Researcher: The target is a PqqD family protein from Chloroflexota.

Target sequence: MTQSGSTHLSGIPVRVRDTVVARPLREEMVLLDLDSGIYYSLNSLGALIWSHLVRGATPAAIIAAITAEYDVQPEAAAADLQAFVAELRARNLVTESS

Starting minibinder: SASSEEARGRRREYYGLASQAAEEGDWEEAERLIEEIEEAGEDSEGLQLLKDFVRIFKHLQKRGRPIPEELLRHFKRLLAELEAAA

Co-folded model of the target and the binder:
């Protein structure tokens, strides 16, 4: 298995699980693990971050995307990114790979 | 047109049957009925999500795992919403 689609956050590689799909539904974005049935709704920030994670974007690119869209400092954007990834990890929607 | 009206009536009928199949836990039948709705002309993100839900339910049942109550609730809510809009 290749690591080319991984995002390395704080030195920890994170890869979205192959079984997770993102579906728009009205004003929300829904993450759905087709294998486990885990269901997780994203707000606009989460949807932005997710869109970059699936492409394997670097943390720097994601932080830049957050600061471009929101009125926050890079340090706050980095904290938001880390918190979001922690939520995904806790819900088993991403894997760690090296 | 008469063909368009017939298709709308067909979709509404199939939504009702899909709801009944879901209440009985007959996910093979629910899937078939949702595919009939698509064939009757509906192409929506909600319908695609319904298809994803049923795929999961069949997968979990095959493995002897319970369907998460929250997921079933989201499915039933979405199904009812699409039926009302049909």

Modeller: All structures and effects on binding here come from computational prediction, not measurement.

Researcher: Is this binder improved by E45->D and D52->Y?

Modeller: It appears not; predicted binding worsens greatly. In the binder's third helix, E45 rests on target P24, while D52 forms a salt bridge with target R23 and touches L34. The mutations shorten one acid and replace the other with a bulky ring. No reliable pose emerges, so the starting design remains the reference.

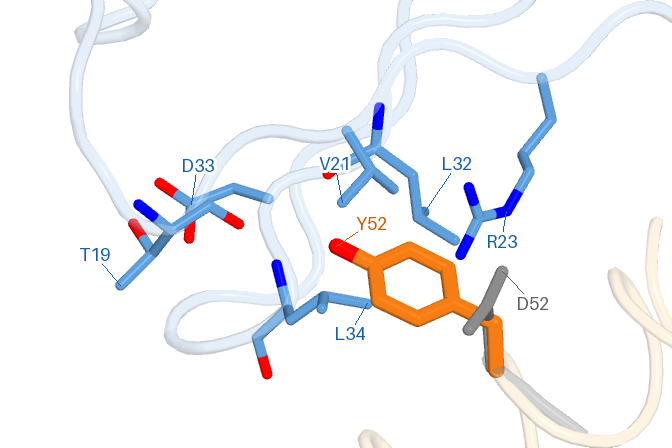
D52->Y overlaid on the earlier pose near target V21, R23 and L34, with the old side chain gray, the new one orange and target residues blue. Here and below, any dashes link polar atoms that lie close in one sampled model; the discussion ignores those that don't recur across predictions.

Researcher: Are Q48->L and H74->F likely to hurt the interaction?

Modeller: No, they should actually help. In the binder's fourth helix, H74 touches only target Y39, whereas F74 also reaches L25 and V30. A nonpolar ring plausibly suits that greasy patch, although L48, which like Q48 makes no lasting contact, may contribute. This becomes the reference.

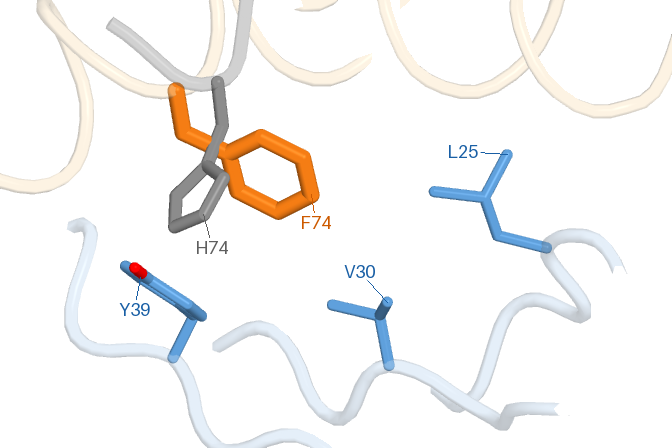
H74->F with target L25, V30 and Y39.

Researcher: On this reference, do E45->D and D52->Y tighten or loosen the modelled complex?

Modeller: They loosen it greatly, again leaving no dependable pose. Here binder E45 lies against target P24 and L25 and hydrogen-bonds to the R26 backbone, which a shorter aspartate might not reach. Tyrosine also forfeits the salt bridge to target R23. Both are dropped.

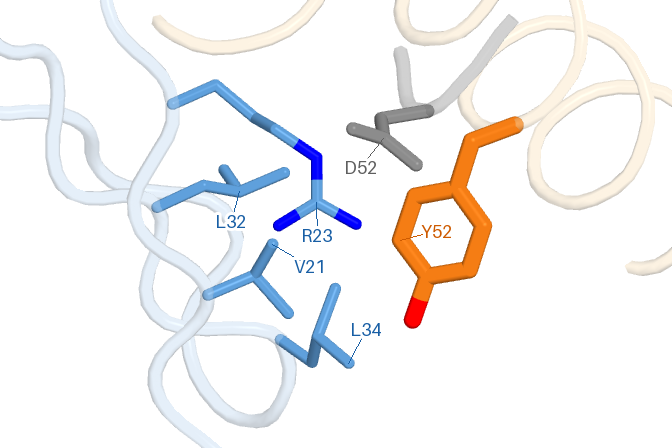
D52->Y with target V21, R23, L32 and L34.

Researcher: Would D52->H and L71->A help or hurt?

Modeller: Hurt, by prediction. Binder H52 trades the salt bridge with target R23 for a hydrogen bond and leaves L34. In the fourth helix, L71 covers target L32, G37 and Y39, while alanine only grazes the last two. Binder H59 also loses target D35. Either mutation could be responsible, and neither is kept.

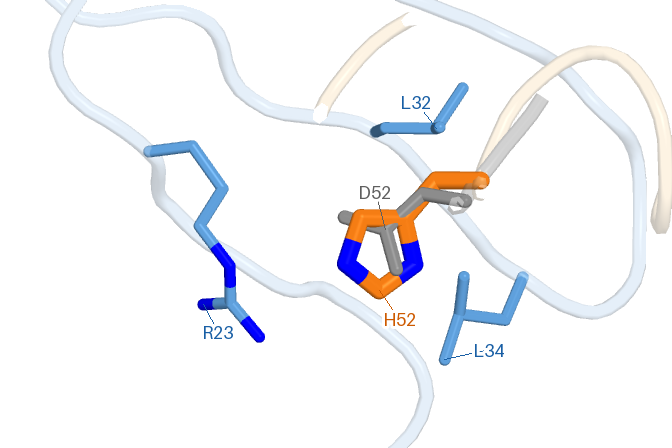
D52->H with target R23, L32 and L34.

Researcher: Does combining S19->R, E45->D and D52->Y leave binding unchanged?

Modeller: No, predicted binding falls sharply, with no trustworthy pose. Binder S19, in the first helix, has no regular contact with the target, and arginine there does not offset the other two mutations. The reference stands.

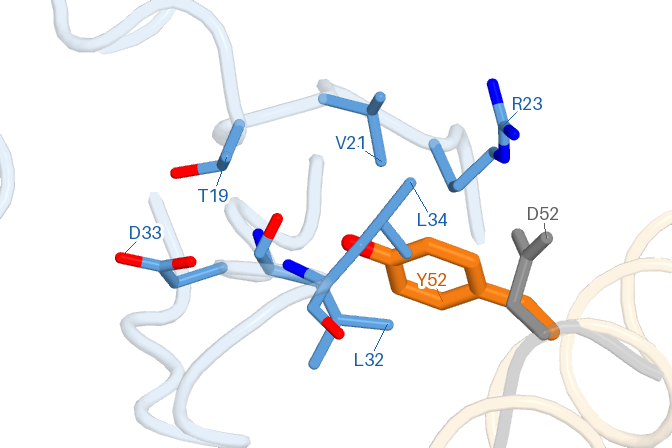
D52->Y overlaid on the earlier pose near target V21, R23 and L34.

Researcher: Assess whether E5->P, E45->D and I56->A damage binding.

Modeller: They don't; predicted binding improves, making this the reference. Binder position 5 stays off the interface, and D45 keeps target P24 but loses L25 and R26. In the third helix, I56 touches target L32, L34 and G37, while A56 touches only L34. Meanwhile binder L48 gains target R23, and L49 gains contact with L25 and V30. Perhaps alanine lets the helix settle differently, though no mutation is isolated. Evidently D45 can be tolerated.

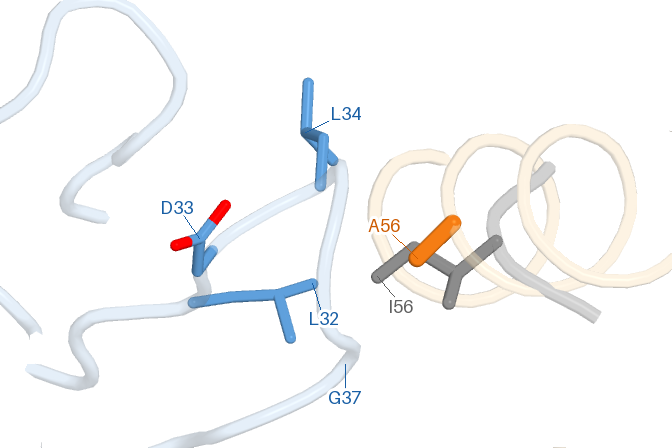
I56->A with target L32, L34 and G37.

Researcher: Is the binder improved by D52->Y, R63->E and L71->S?

Modeller: It appears so, and this becomes the reference. Binder Y52 gives up the salt bridge but lies against target V21, R23 and L34. E63 loses the arginine's salt bridge to target D35, and binder R65 picks it up. S71 swaps leucine's packing for a hydrogen bond to the target G37 backbone, while binder F53 gains target V30 and Y39. Tyrosine may fit now because position 56, a helical turn away, is small, though the accompanying mutations could matter too.

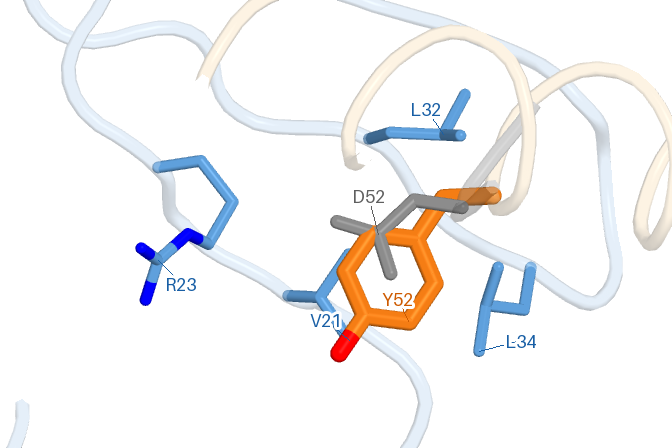
D52->Y with target V21, R23, L32 and L34.

Researcher: Are L49->V, Y52->E and E81->Q likely to hurt?

Modeller: No, the predicted interaction stays about the same. Binder V49 keeps target L25 but no longer reaches R23 or V30. E52 leaves target L34 but restores a salt bridge to R23. In the fourth helix, Q81 hydrogen-bonds to target R26 in place of a salt bridge. Gains and losses may cancel, and the reference is unchanged.

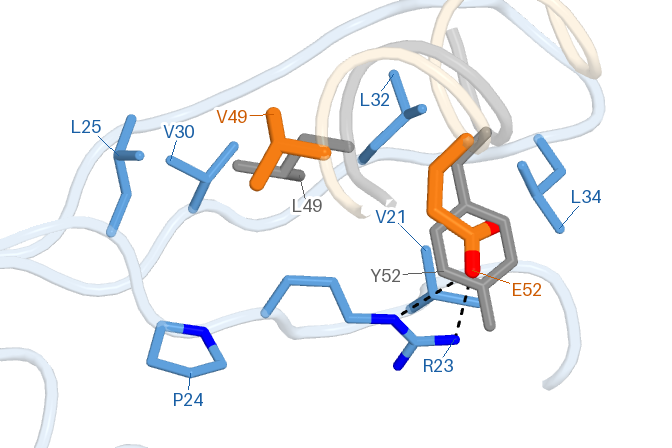
Y52->E and L49->V with target V21, R23, L25, V30 and L34.

Researcher: In the model, do G46->A, Y52->D and S71->M tighten or loosen the complex?

Modeller: They loosen it greatly and are discarded. Binder position 46 only brushes target L25 either way. D52 pairs with target R23 but loses L34. M71 covers target L32, G37 and Y39 without serine's hydrogen bond, while binder R65 loses target D35 and P68 loses G37. Since earlier references carry D52, I suspect methionine displaces the neighbouring loop, but that is an inference.

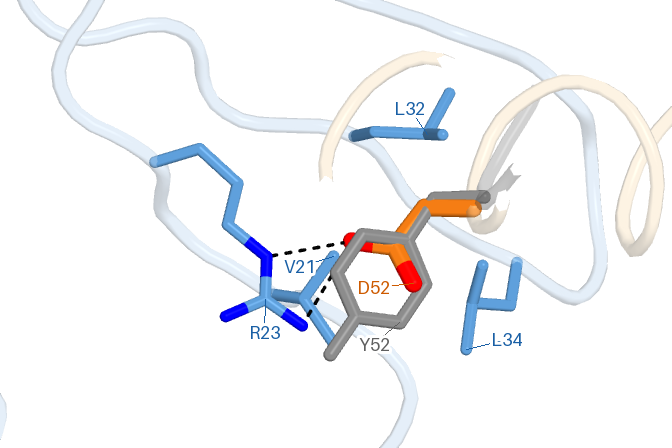
Y52->D with target V21, R23, L32 and L34.

Researcher: Would L48->Q, Y52->F and F74->M help or hurt?

Modeller: Neither, really, in the prediction. Binder Q48 still touches target R23. F52 keeps target V21 and R23 but not L34, and M74 keeps Y39 but not V30. The tyrosine hydroxyl seems dispensable, and a flexible nonpolar side chain appears acceptable at 74. The reference stays.

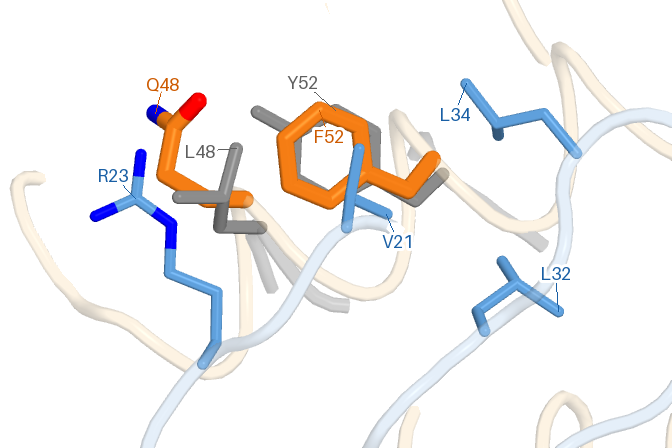
Y52->F and L48->Q with target V21, R23 and L34.

Researcher: Do A56->I, L78->I and E81->L leave binding unchanged?

Modeller: No, predicted binding drops steeply, so none is kept. Binder I56 regains target L32 and G37, but H59 loses its hydrogen bond to target D35, and L48 and F53 lose contacts too. I78 touches target L25 as leucine does. L81 cannot form a salt bridge and scarcely meets target R26. Crowding at 56 and the lost polar partner for R26 are both plausible causes.

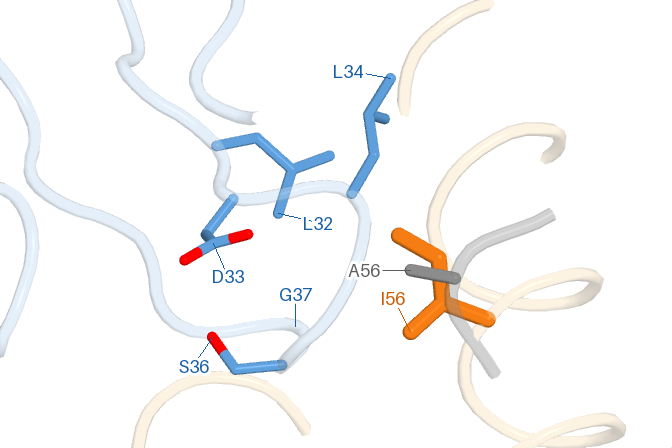
A56->I with target L32, L34 and G37.

Researcher: Assess whether P68->S and S71->R damage binding.

Modeller: They do; predicted binding suffers badly, and no credible pose remains. In the reference, the binder's loop residue P68 sits on target G37 and I38, with S71 bonded to the G37 backbone. Serine may loosen that loop, and arginine may be too long for so close an approach. Both are dropped.

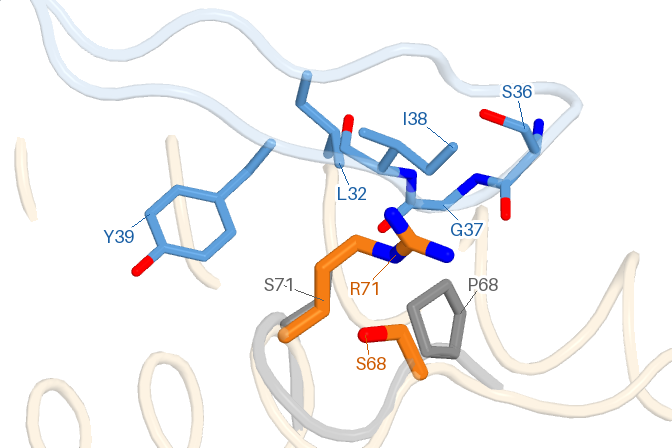
S71->R and P68->S overlaid on the earlier pose near target G37, I38 and Y39.

Researcher: Is the binder improved by A56->H, S71->Y and E81->Y?

Modeller: It appears not; predicted binding is far worse, without a reliable pose. Rings replace the small binder residues facing target L34 and G37, as well as the acid paired with target R26. Crowding seems likely, though the effects cannot be separated. The reference holds.

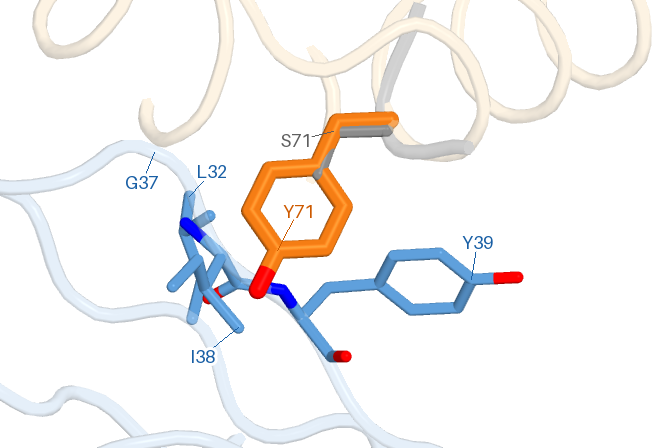
S71->Y overlaid on the earlier pose near target L32, G37 and Y39.

Researcher: Are R55->E, A56->Q and F74->L likely to hurt?

Modeller: Yes, they likely hurt severely, and the model cannot place the binder with confidence. Binder R55 only skims target L34, A56 rests against it, and F74 covers target V30 and Y39. Glutamine may overfill position 56, but the charge reversal or lost ring could also matter. None is kept.

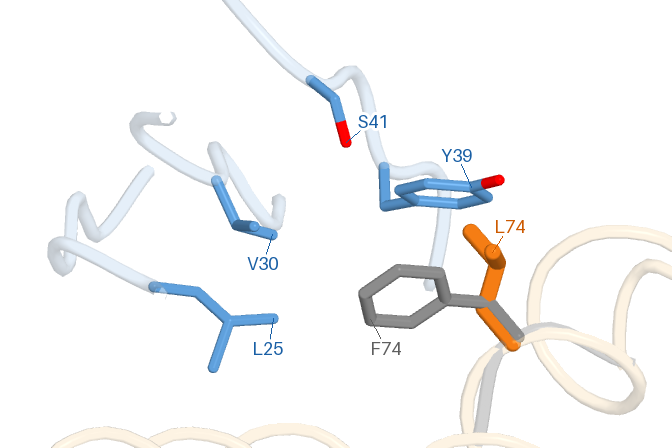
F74->L overlaid on the earlier pose near target L25, V30 and Y39.

Researcher: In the model, do S3->L and E6->A tighten or loosen the complex?

Modeller: Neither; it is essentially unchanged. Both sit near the binder's N-terminus and make no lasting target contact before or after, which probably explains it. The reference stays.

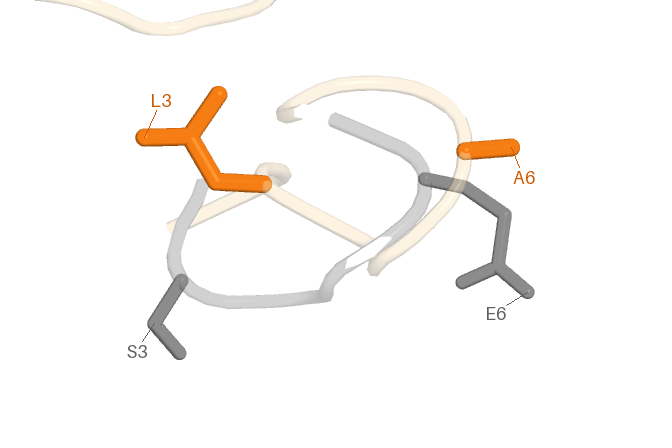
S3->L and E6->A, with the old binder overlaid on the new pose and no target residue near enough to draw.

Researcher: Would L49->I, E70->A and F74->Q help or hurt?

Modeller: Hurt, by prediction, and the binder adopts a different pose. Its residue 49 moves from target R23, L25 and V30 to Y39. Position 70 goes from grazing target Y39 to touching S36, and Q74 meets G37 and Y39 but not V30. Reshaping one nonpolar contact while making another polar may unseat the helices. These are discarded.

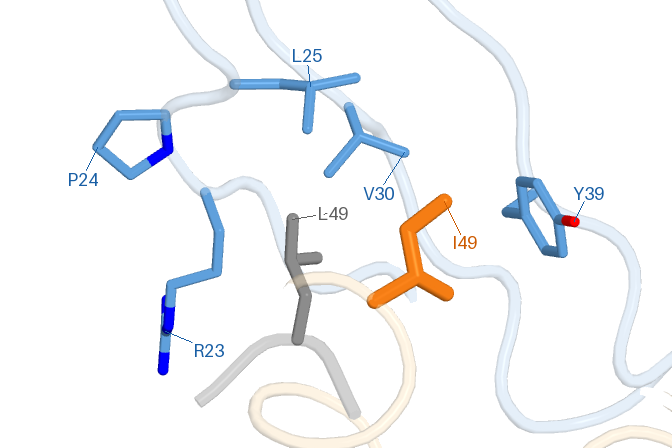
L49->I with target R23, L25, V30 and Y39.

Researcher: Which design is best overall?

Modeller: The reference from the seventh trial, predicted to bind far better than the start. It carries E5->P, E45->D, Q48->L, D52->Y, I56->A, R63->E, L71->S and H74->F.

Final sequence: SASSPEARGRRREYYGLASQAAEEGDWEEAERLIEEIEEAGEDSDGLLLLKYFVRAFKHLQKEGRPIPEESLRFFKRLLAELEAAA

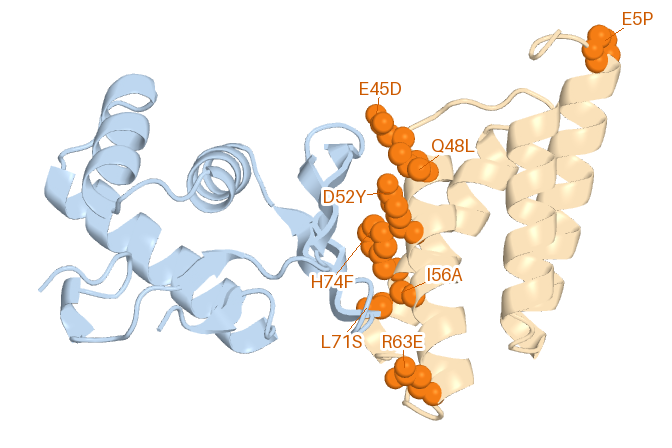
The final complex, with the target pale blue, the binder pale orange and side chains that differ from the start as orange spheres.

Researcher: What does this target want from a binder?

Modeller: The predictions favor nonpolar cover for the target's strand residues L25, V30, L32 and Y39, supplied by binder L49, F53, F74 and L78. Binder position 52 faces target V21 and R23 and accepts an aromatic ring or glutamate, with the ring tolerated only in designs carrying A56 and S71. Around the edge, binder D45 pairs with target R23, E81 with R26, and H59 and R65 with D35.

Beside the target's L34 to G37 loop, the predictions favor a close fit from binder A56, P68 and S71. They argue against enlarging 56 or 71 in the final design, putting nonpolar bulk at 81, or making 74 polar. Those mutations all come in groups, so the combination is better supported than any single choice.